# Side-chain swaps in a minibinder against a DUF1127 domain-containing protein

The target was a DUF1127 domain-containing protein from Rhodobacterales.

Target sequence: MEVIEDEHTSIERSCTMTSIIARLRTAAAKRAAYNRTVAEISRMPLDVALDLNIYRGDAEKIAYRAVYGA

Starting binder sequence: DSEEEIKKEAKLADKLMEKVEKKAENVSDEKMDIIGKIVALYLIANYIVKEGKATEKKLKKILKIMEEYFEELNQ

Predicted starting complex, target first:
Amino acid sequence: MEVIEDEHTSIERSCTMTSIIARLRTAAAKRAAYNRTVAEISRMPLDVALDLNIYRGDAEKIAYRAVYGA
Amino acid sequence: DSEEEIKKEAKLADKLMEKVEKKAENVSDEKMDIIGKIVALYLIANYIVKEGKATEKKLKKILKIMEEYFEELNQ
């Protein structure tokens, strides 16, 4: 991960790869990300879900952990 | 499944997210929906890694789907 913290001493900031995730700071942004993640898991084709070892019946549980569990 | 291969795939996903972020600055509502899908997949990848269940195959699968959505974003 070469780009992360290339400029440790310059600007205190997350690397660019986390800036979209950093924008999930508000409750509204987190709720929107949660809803989208639920939708993506729920409509995931069966072959994809099997390849990822994801049970689509757990969409809300997984989405909650993906968005709020950090 | 070596941790080196997993780290390689994670780095590729991070680089793709950098490109997605640059594209997100001025996009239509239609393309904003595509960005949301890419972000959701990235969050799913992070979840799999945090659960200790990541493999090279899983991350490659997610990255391929993210890249397909990214190509839609460029159209």

All structures and binding outcomes described here were predicted by computation, and none was measured in an experiment.

(1) The first mutant combined Gly36Trp and Leu43Phe in binder helix 2, and its predicted affinity was lower than that of the starting design. Binder Gly36 had only grazed target Arg36, while binder Leu43 had rested against target Ile21 and Leu24. The mutant could not be placed reliably on the target. Both swaps added aromatic bulk and may have crowded the interface, although their effects could not be separated. The starting design remained the running best.

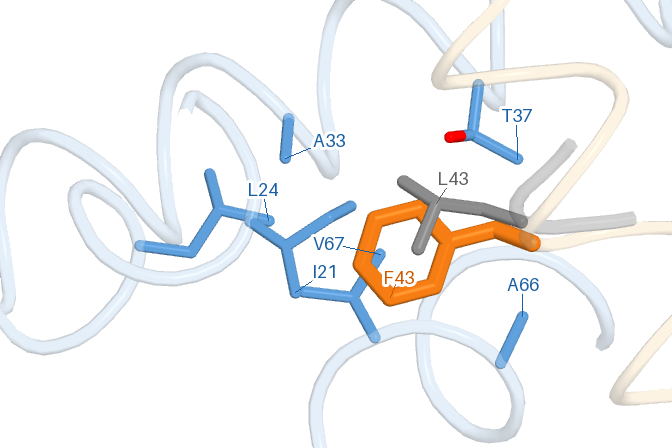
Binder swap Leu43Phe, with the old side chain in gray, the new one in orange and target residues, including Ile21, Leu24 and Thr37, in blue. Only one of the repeated predictions is pictured each time, with dashes for its possible hydrogen bonds; a bond that most other predictions lack is treated as absent in the text.

(2) Glu21Asp in binder helix 1, paired with Leu41Pro in helix 2, was predicted to diminish binding. Binder Glu21 had lain against target Ser19 and Ile20, forming a hydrogen bond to Ser19 and a salt bridge with target Arg23. Binder Leu41 had contacted target Glu40. No dependable binding mode emerged for the mutant. Aspartate keeps the charge but has a shorter reach, and proline tends to break helices, so either swap could have been responsible.

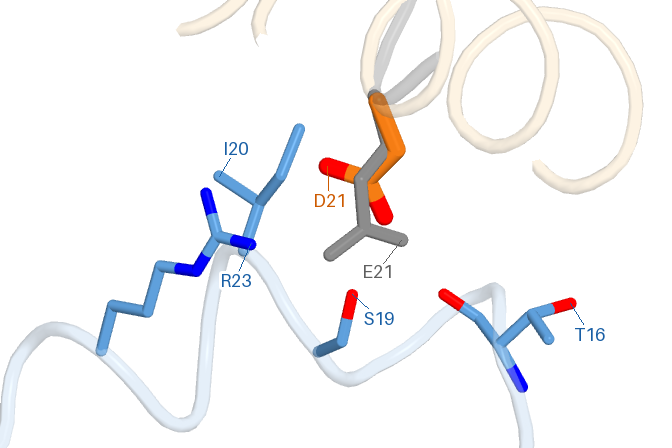
Binder swap Glu21Asp, overlaid on the earlier design's pose beside target Thr16, Ser19, Ile20 and Arg23.

(3) With Ala10Val and Glu21Ile, both in binder helix 1, predicted binding was much weaker. Binder Ala10 had made only marginal contact with target Met1, and the mutant's position on the target was uncertain. Isoleucine can supply neither the hydrogen bond to target Ser19 nor the salt bridge to target Arg23. Both new residues are also branched close to the backbone, which may have made the helix less favorable.

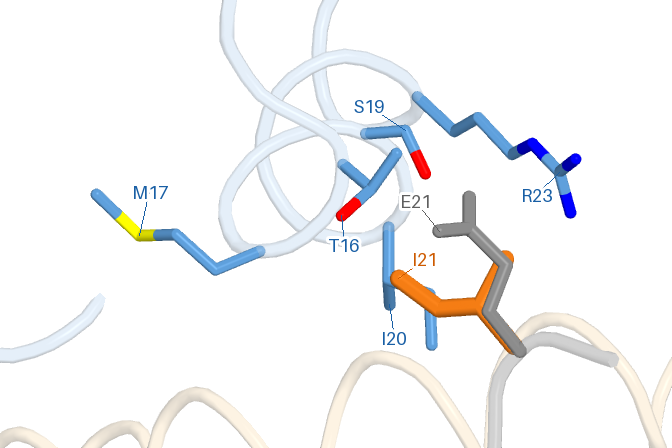
Binder swap Glu21Ile, superimposed on the earlier design's pose near target Ser19, Ile20 and Arg23.

(4) The helix 1 swaps Lys11His and Glu21Leu lowered predicted affinity. Binder Lys11 had scarcely reached target Met1, and again the complex could not be modelled with confidence. Leucine suits a helix well but offers no polar group to target Ser19 or Arg23. The three mutants that replaced binder Glu21 together suggested that both its length and its charge mattered, though each carried a second swap.

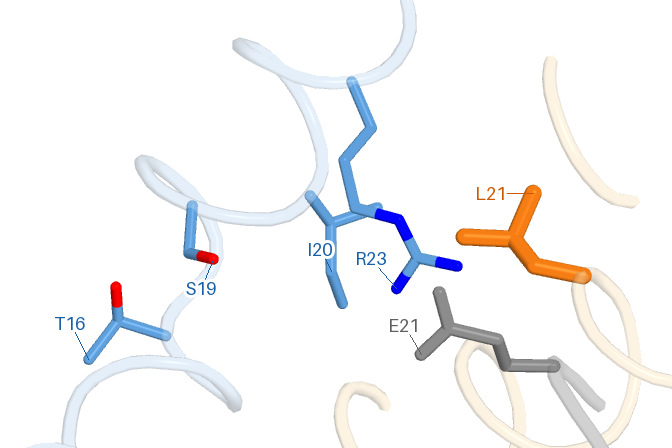
Binder swap Glu21Leu with target Thr16, Ser19, Ile20 and Arg23.

(5) Lys37Arg, a single swap in binder helix 2, was predicted to boost binding. The lysine had sat near the like charge of target Arg43, and the arginine lay near both target Arg36 and Arg43. Elsewhere, binder Glu18 lost its hydrogen bond to target Thr16. These changes did not account for the gain. Target Glu40 was nearby and was a plausible partner for the broad guanidinium group, but no steady salt bridge appeared at this stage. This mutant became the running best.

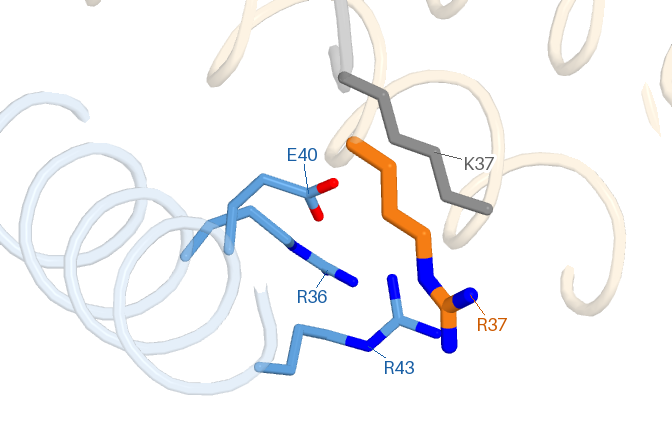
Binder swap Lys37Arg with target Arg36, Glu40 and Arg43.

(6) Predicted binding was weaker than that of the new running best after Asn46Met in binder helix 2. The asparagine had had no consistent partner on the target, whereas the methionine reached target Cys15, in a loop. Binder Tyr69 also gained packing against target Glu40. The added contacts left the loss unexplained and showed that touching more of the target did not necessarily improve a design.

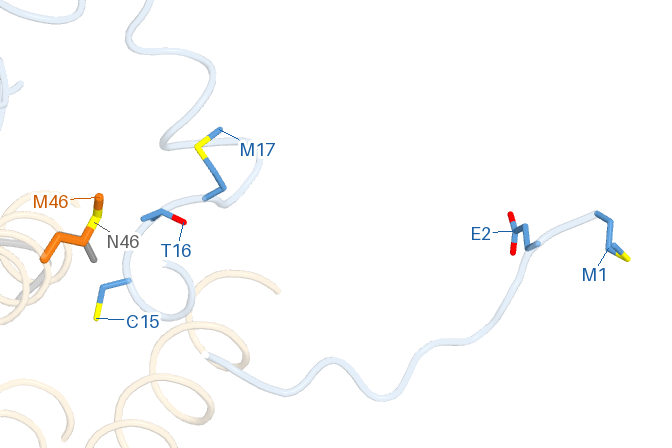
Binder swap Asn46Met with nearby target residues, including Cys15, Thr16 and Met17.

(7) A mutant carrying Lys7His in helix 1 and Ile44Lys in helix 2 had far lower predicted affinity. Binder Lys7 had made no lasting contact, but binder Ile44 had nestled against Thr37 and Ile41 on a target helix. No reliable arrangement of the complex was found. The likelier cause was Ile44Lys, since burying a charge against a largely nonpolar surface is costly, but that swap was not tested alone.

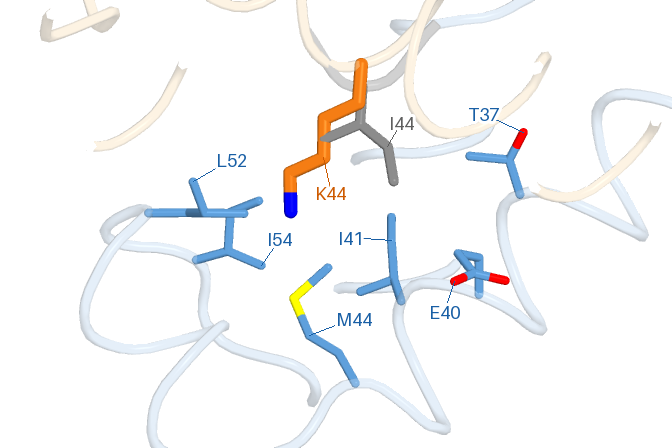
Binder swap Ile44Lys, overlaid on the earlier design's pose among target residues including Thr37, Glu40, Ile41 and Met44.

(8) Arg37Gln and Ala40Gln, a turn apart in binder helix 2, were predicted to diminish binding sharply. Binder Arg37 had been close to target Arg36 and Arg43, and the methyl group of binder Ala40 had fitted against target Arg36, Thr37 and Glu40. The mutant had no well-defined placement. It both removed the recently adopted arginine and put a long side chain into an apparently tight space, and this comparison could not distinguish the two effects.

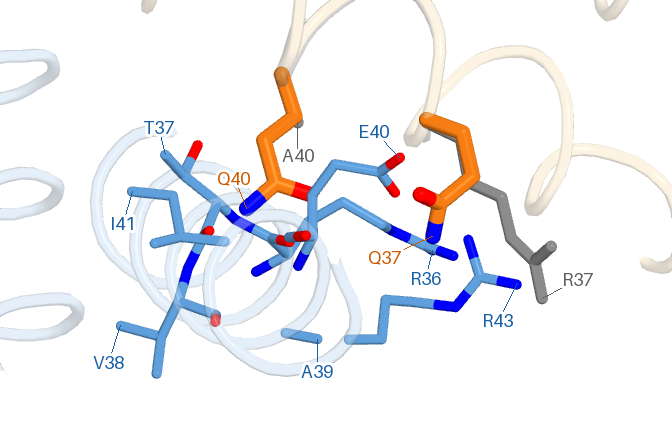
Binder swaps Arg37Gln and Ala40Gln, superimposed on the earlier design's pose near target Arg36, Thr37, Glu40 and Arg43.

(9) Combining Val20Glu in binder helix 1 with Ile48Met in helix 2 made predicted binding much weaker. Binder Val20 had touched target Ile20, and the glutamate kept no stable contact. Binder Met48 retained the isoleucine's contact with target Leu52 and also reached target Ile54. The binder shifted on the target, and its Glu21 no longer lay against target Ser19. Either a charge replacing a nonpolar contact or the longer side chain at position 48 could have driven the shift.

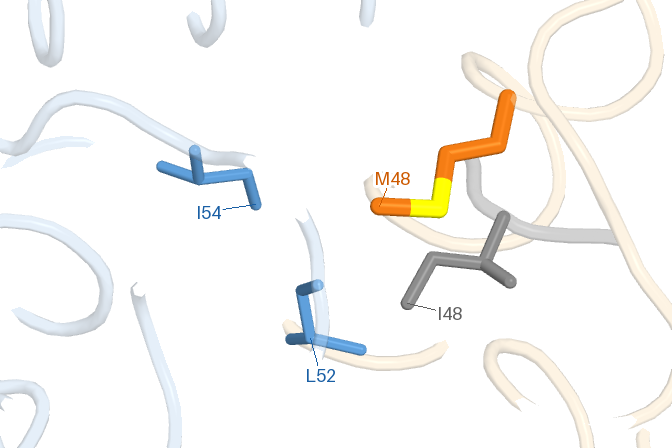
Binder swap Ile48Met with target Leu52 and Ile54.

(10) When Ala40Gln was made alone in binder helix 2, predicted affinity was far lower. The alanine's close fit against target Arg36, Thr37 and Glu40 gave way to a complex that could not be modelled reliably. Because binder Arg37 was retained, Ala40Gln was sufficient for a large loss like that of mutant 8. The two helices probably approached too closely here to accommodate glutamine.

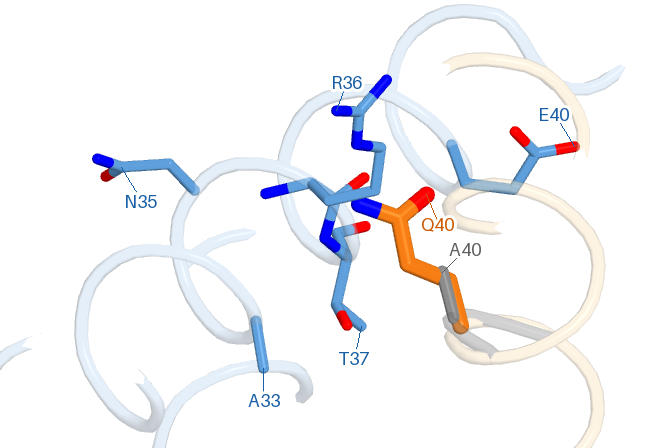
Binder swap Ala40Gln, overlaid on the earlier design's pose beside target Ala33, Arg36, Thr37 and Glu40.

(11) Lys58Ser in binder helix 3 was predicted to diminish binding. Serine still touched target Leu52, as lysine had, but binder Lys61 lost its packing against target Asp51, while binder Tyr42 gained a contact with target Met17. The long aliphatic stem of lysine may have covered the leucine better than a small polar side chain could.

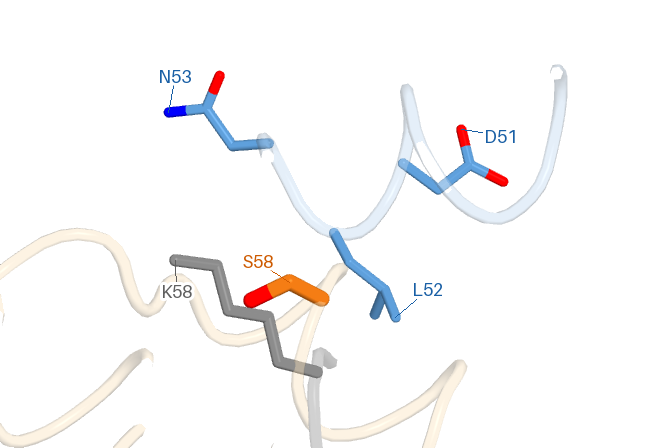
Binder swap Lys58Ser with target Asp51, Leu52 and Asn53.

(12) The helix 2 swaps Asp33Lys and Ile48Leu left predicted affinity essentially unchanged. Binder Asp33 had formed a salt bridge with target Arg36, which the lysine merely brushed. Binder Leu48 likewise kept only a glancing contact with target Leu52. The salt bridge therefore appeared dispensable, perhaps because water competes well for exposed charges, although the swaps could have offset each other. Neither was carried forward.

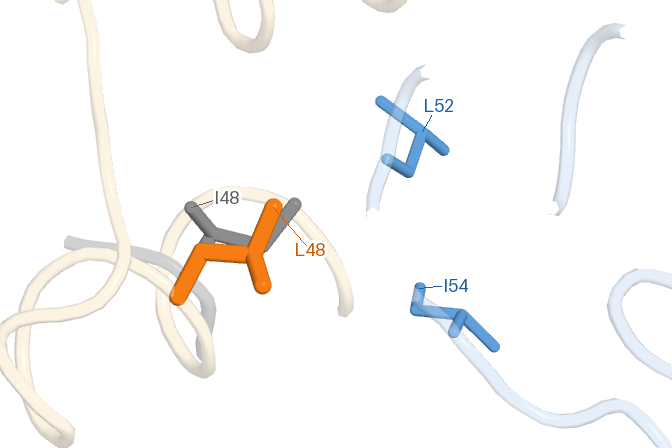
Binder swap Ile48Leu with target Leu52 and Ile54.

(13) For Ala10Leu in binder helix 1 together with Lys61Gln in helix 3, predicted binding was far weaker. Binder position 10 lost a faint contact with target Val3. Binder Lys61 had stretched across target Val48, Asp51 and Leu52 and formed a salt bridge with Asp51, whereas glutamine contacted only Leu52. Binder Ile65 also came away from target Val48. Reduced coverage of this patch was a plausible cause, but a contribution from Ala10Leu could not be excluded.

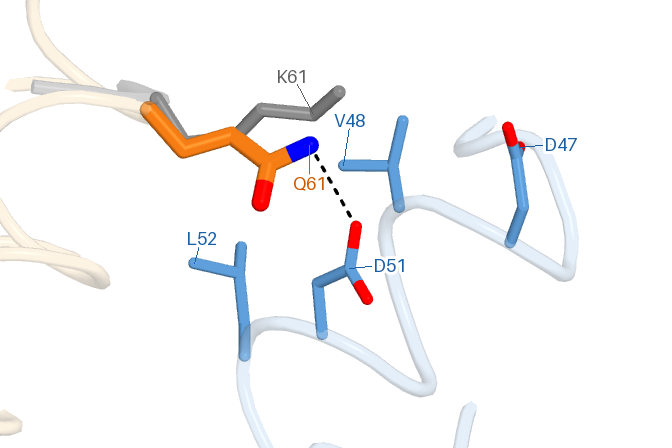
Binder swap Lys61Gln with target Asp47, Val48, Asp51 and Leu52.

(14) Asp14Gln in binder helix 1 and Ala40Ser in helix 2 were together predicted to boost binding greatly. Binder Asp14 had only skimmed target Thr16 and Thr18, and the glutamine had no steady partner. Binder Ser40 gave up the alanine's contact with target Arg36 but stayed against target Thr37 and Glu40, adding hydrogen bonds to both the side chain and the backbone of Thr37. Serine seemed small enough to fit where glutamine had not, while bringing a useful hydroxyl group. Its contribution was not isolated, and both swaps joined Lys37Arg in the running best.

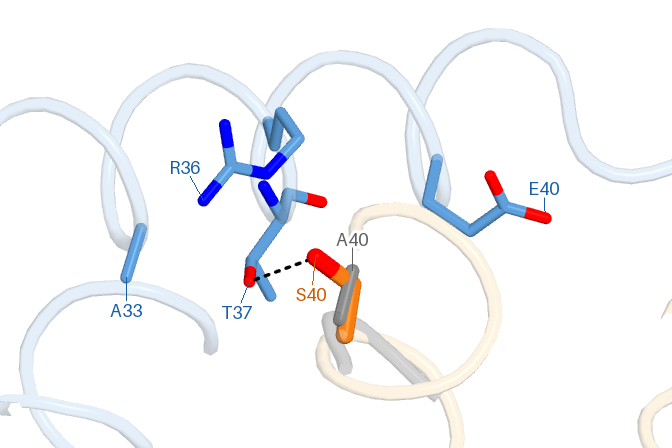
Binder swap Ala40Ser with target Ala33, Arg36, Thr37 and Glu40.

(15) With Lys50Arg in binder helix 2 and Lys61Ile in helix 3, predicted affinity was higher still. The hydrogen bond from binder position 50 moved from the backbone of the target's terminal Ala70 to that of Arg65, in a helix and possibly a steadier anchor. Binder Ile61 lost the salt bridge to target Asp51 and the contact with target Val48, but lay against both Asp51 and Leu52. That salt bridge was thus not essential, and nonpolar packing may have distinguished lysine and isoleucine from glutamine here. The gain could not be assigned to either swap, and both entered the running best.

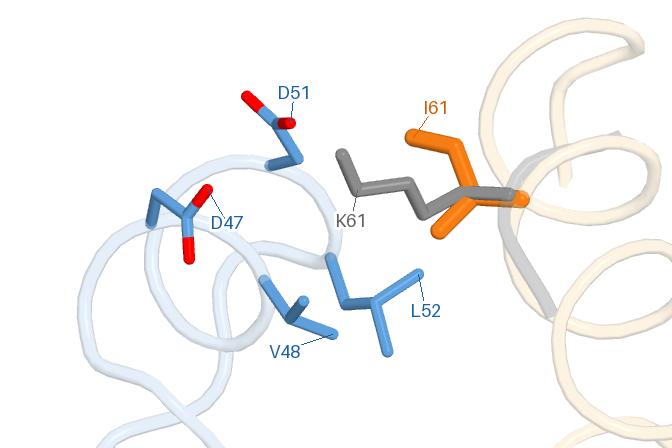
Binder swap Lys61Ile with target Asp47, Val48, Asp51 and Leu52.

(16) Adding Asn46Tyr in binder helix 2 and Lys58Ser in helix 3 gave much weaker predicted binding. Binder position 46 exchanged a marginal contact with target Thr16 for equally marginal ones with target Met17 and Ala66. Binder Ser58 remained against target Leu52, and binder Glu51 gained a salt bridge with target Arg65. The contacts offered no clear explanation. Lys58Ser had already been unfavorable alone, and tyrosine, like methionine before it, may have been too large for position 46.

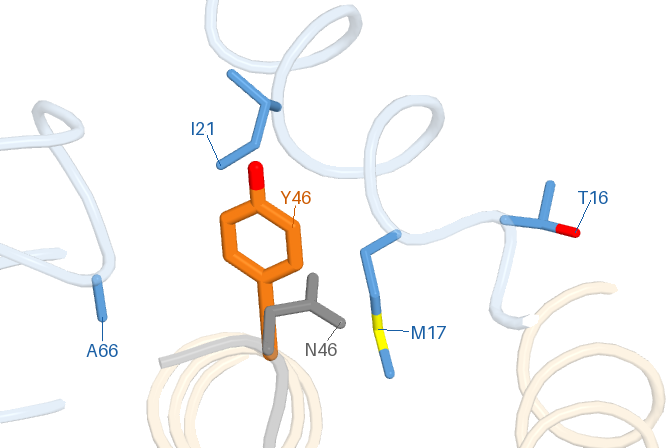
Binder swap Asn46Tyr with target Thr16, Met17, Ile21 and Ala66.

(17) Glu18Ser and Lys22Glu, both in binder helix 1, made no appreciable difference to predicted binding. Neither position engaged the target consistently before or after the swaps, which was in keeping with their tolerance of changes in size and charge. The running best was retained.

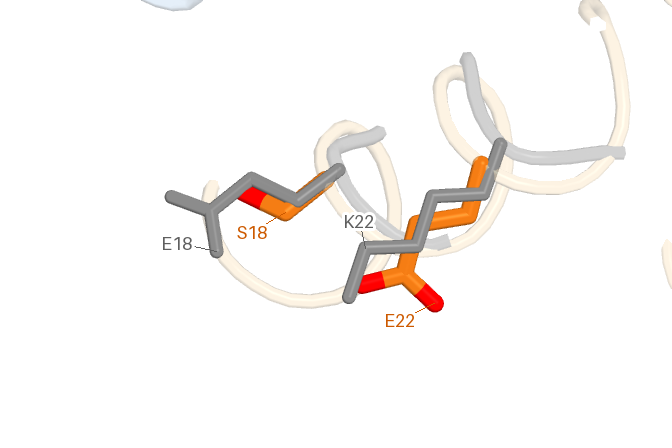
Binder swaps Glu18Ser and Lys22Glu, with no target residue near enough to be drawn.

(18) A mutant with Lys11Glu in helix 1 and Val39Ser in helix 2 had about the same predicted affinity as the running best. Binder position 11 had no regular contact with either charge. Binder Val39 had leaned on target Ile20, and serine lost that contact. The loss may have been tolerated because binder Met17 also covered Ile20 in the running best. These swaps were not kept.

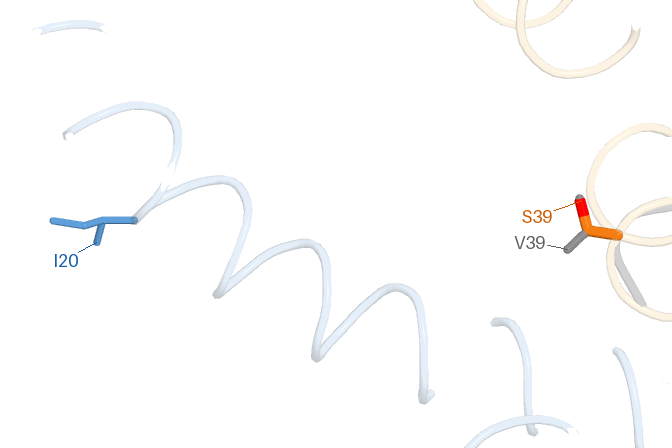
Binder swap Val39Ser with target Ile20.

The best design overall was mutant 15, which carried Asp14Gln, Lys37Arg, Ala40Ser, Lys50Arg and Lys61Ile. Its predicted binding was far stronger than that of the starting design, and its interface was modelled with confidence.

Final binder sequence: DSEEEIKKEAKLAQKLMEKVEKKAENVSDEKMDIIGRIVSLYLIANYIVREGKATEKKLKIILKIMEEYFEELNQ

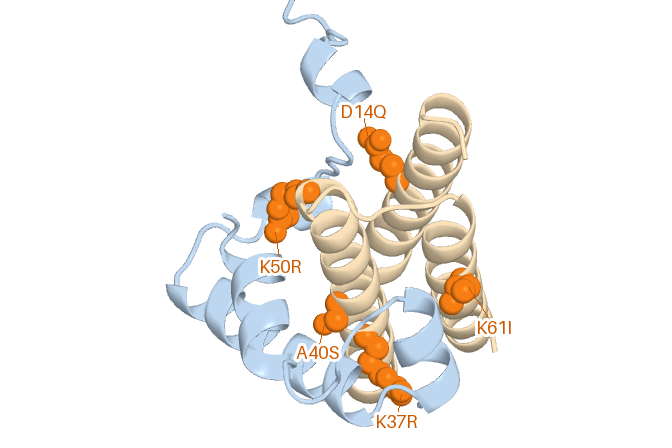
The whole final complex, with the target in pale blue, the binder in pale orange and the side chains that differ from the starting design as orange spheres.

Taken together, the predictions favored a binder whose helix 2 fitted closely against target Thr37, Glu40 and Ile41. Binder position 40 called for a small side chain, with the best results coming from designs in which serine hydrogen-bonded to target Thr37. Around it, binder Leu41, Leu43 and Ile44 supplied aliphatic packing, while the rings of binder Tyr42 and Tyr47 covered target Thr18 and Ile21 and target Ile62, Arg65 and Ala66, respectively. Arginine was preferred to lysine at binder position 37. In the final model it formed a salt bridge with target Glu40, which also accepted a hydrogen bond from binder Tyr69.

On the flanks, the predictions favored keeping binder Glu21 for target Ser19 and Arg23, along with nonpolar cover for target Ile20. The best design paired binder Arg50, bonded to the backbone of target Arg65, with a nonpolar Ile61. That isoleucine joined binder Lys58, Ile62 and Ile65 in presenting hydrocarbon surface to the target patch formed by Val48, Asp51 and Leu52. Binder positions 11, 18, 22, 33 and 39 tolerated polar or charged swaps in the pairs that left predicted binding unchanged.

The predictions argued most directly against glutamine at binder position 40, methionine at 46 and serine at 58. On the less certain evidence of paired swaps, they also disfavored replacing Glu21, placing a charge at 20 or 44, adding aromatic bulk at 36, 43 or 46, and introducing proline at 41 or glutamine at 61.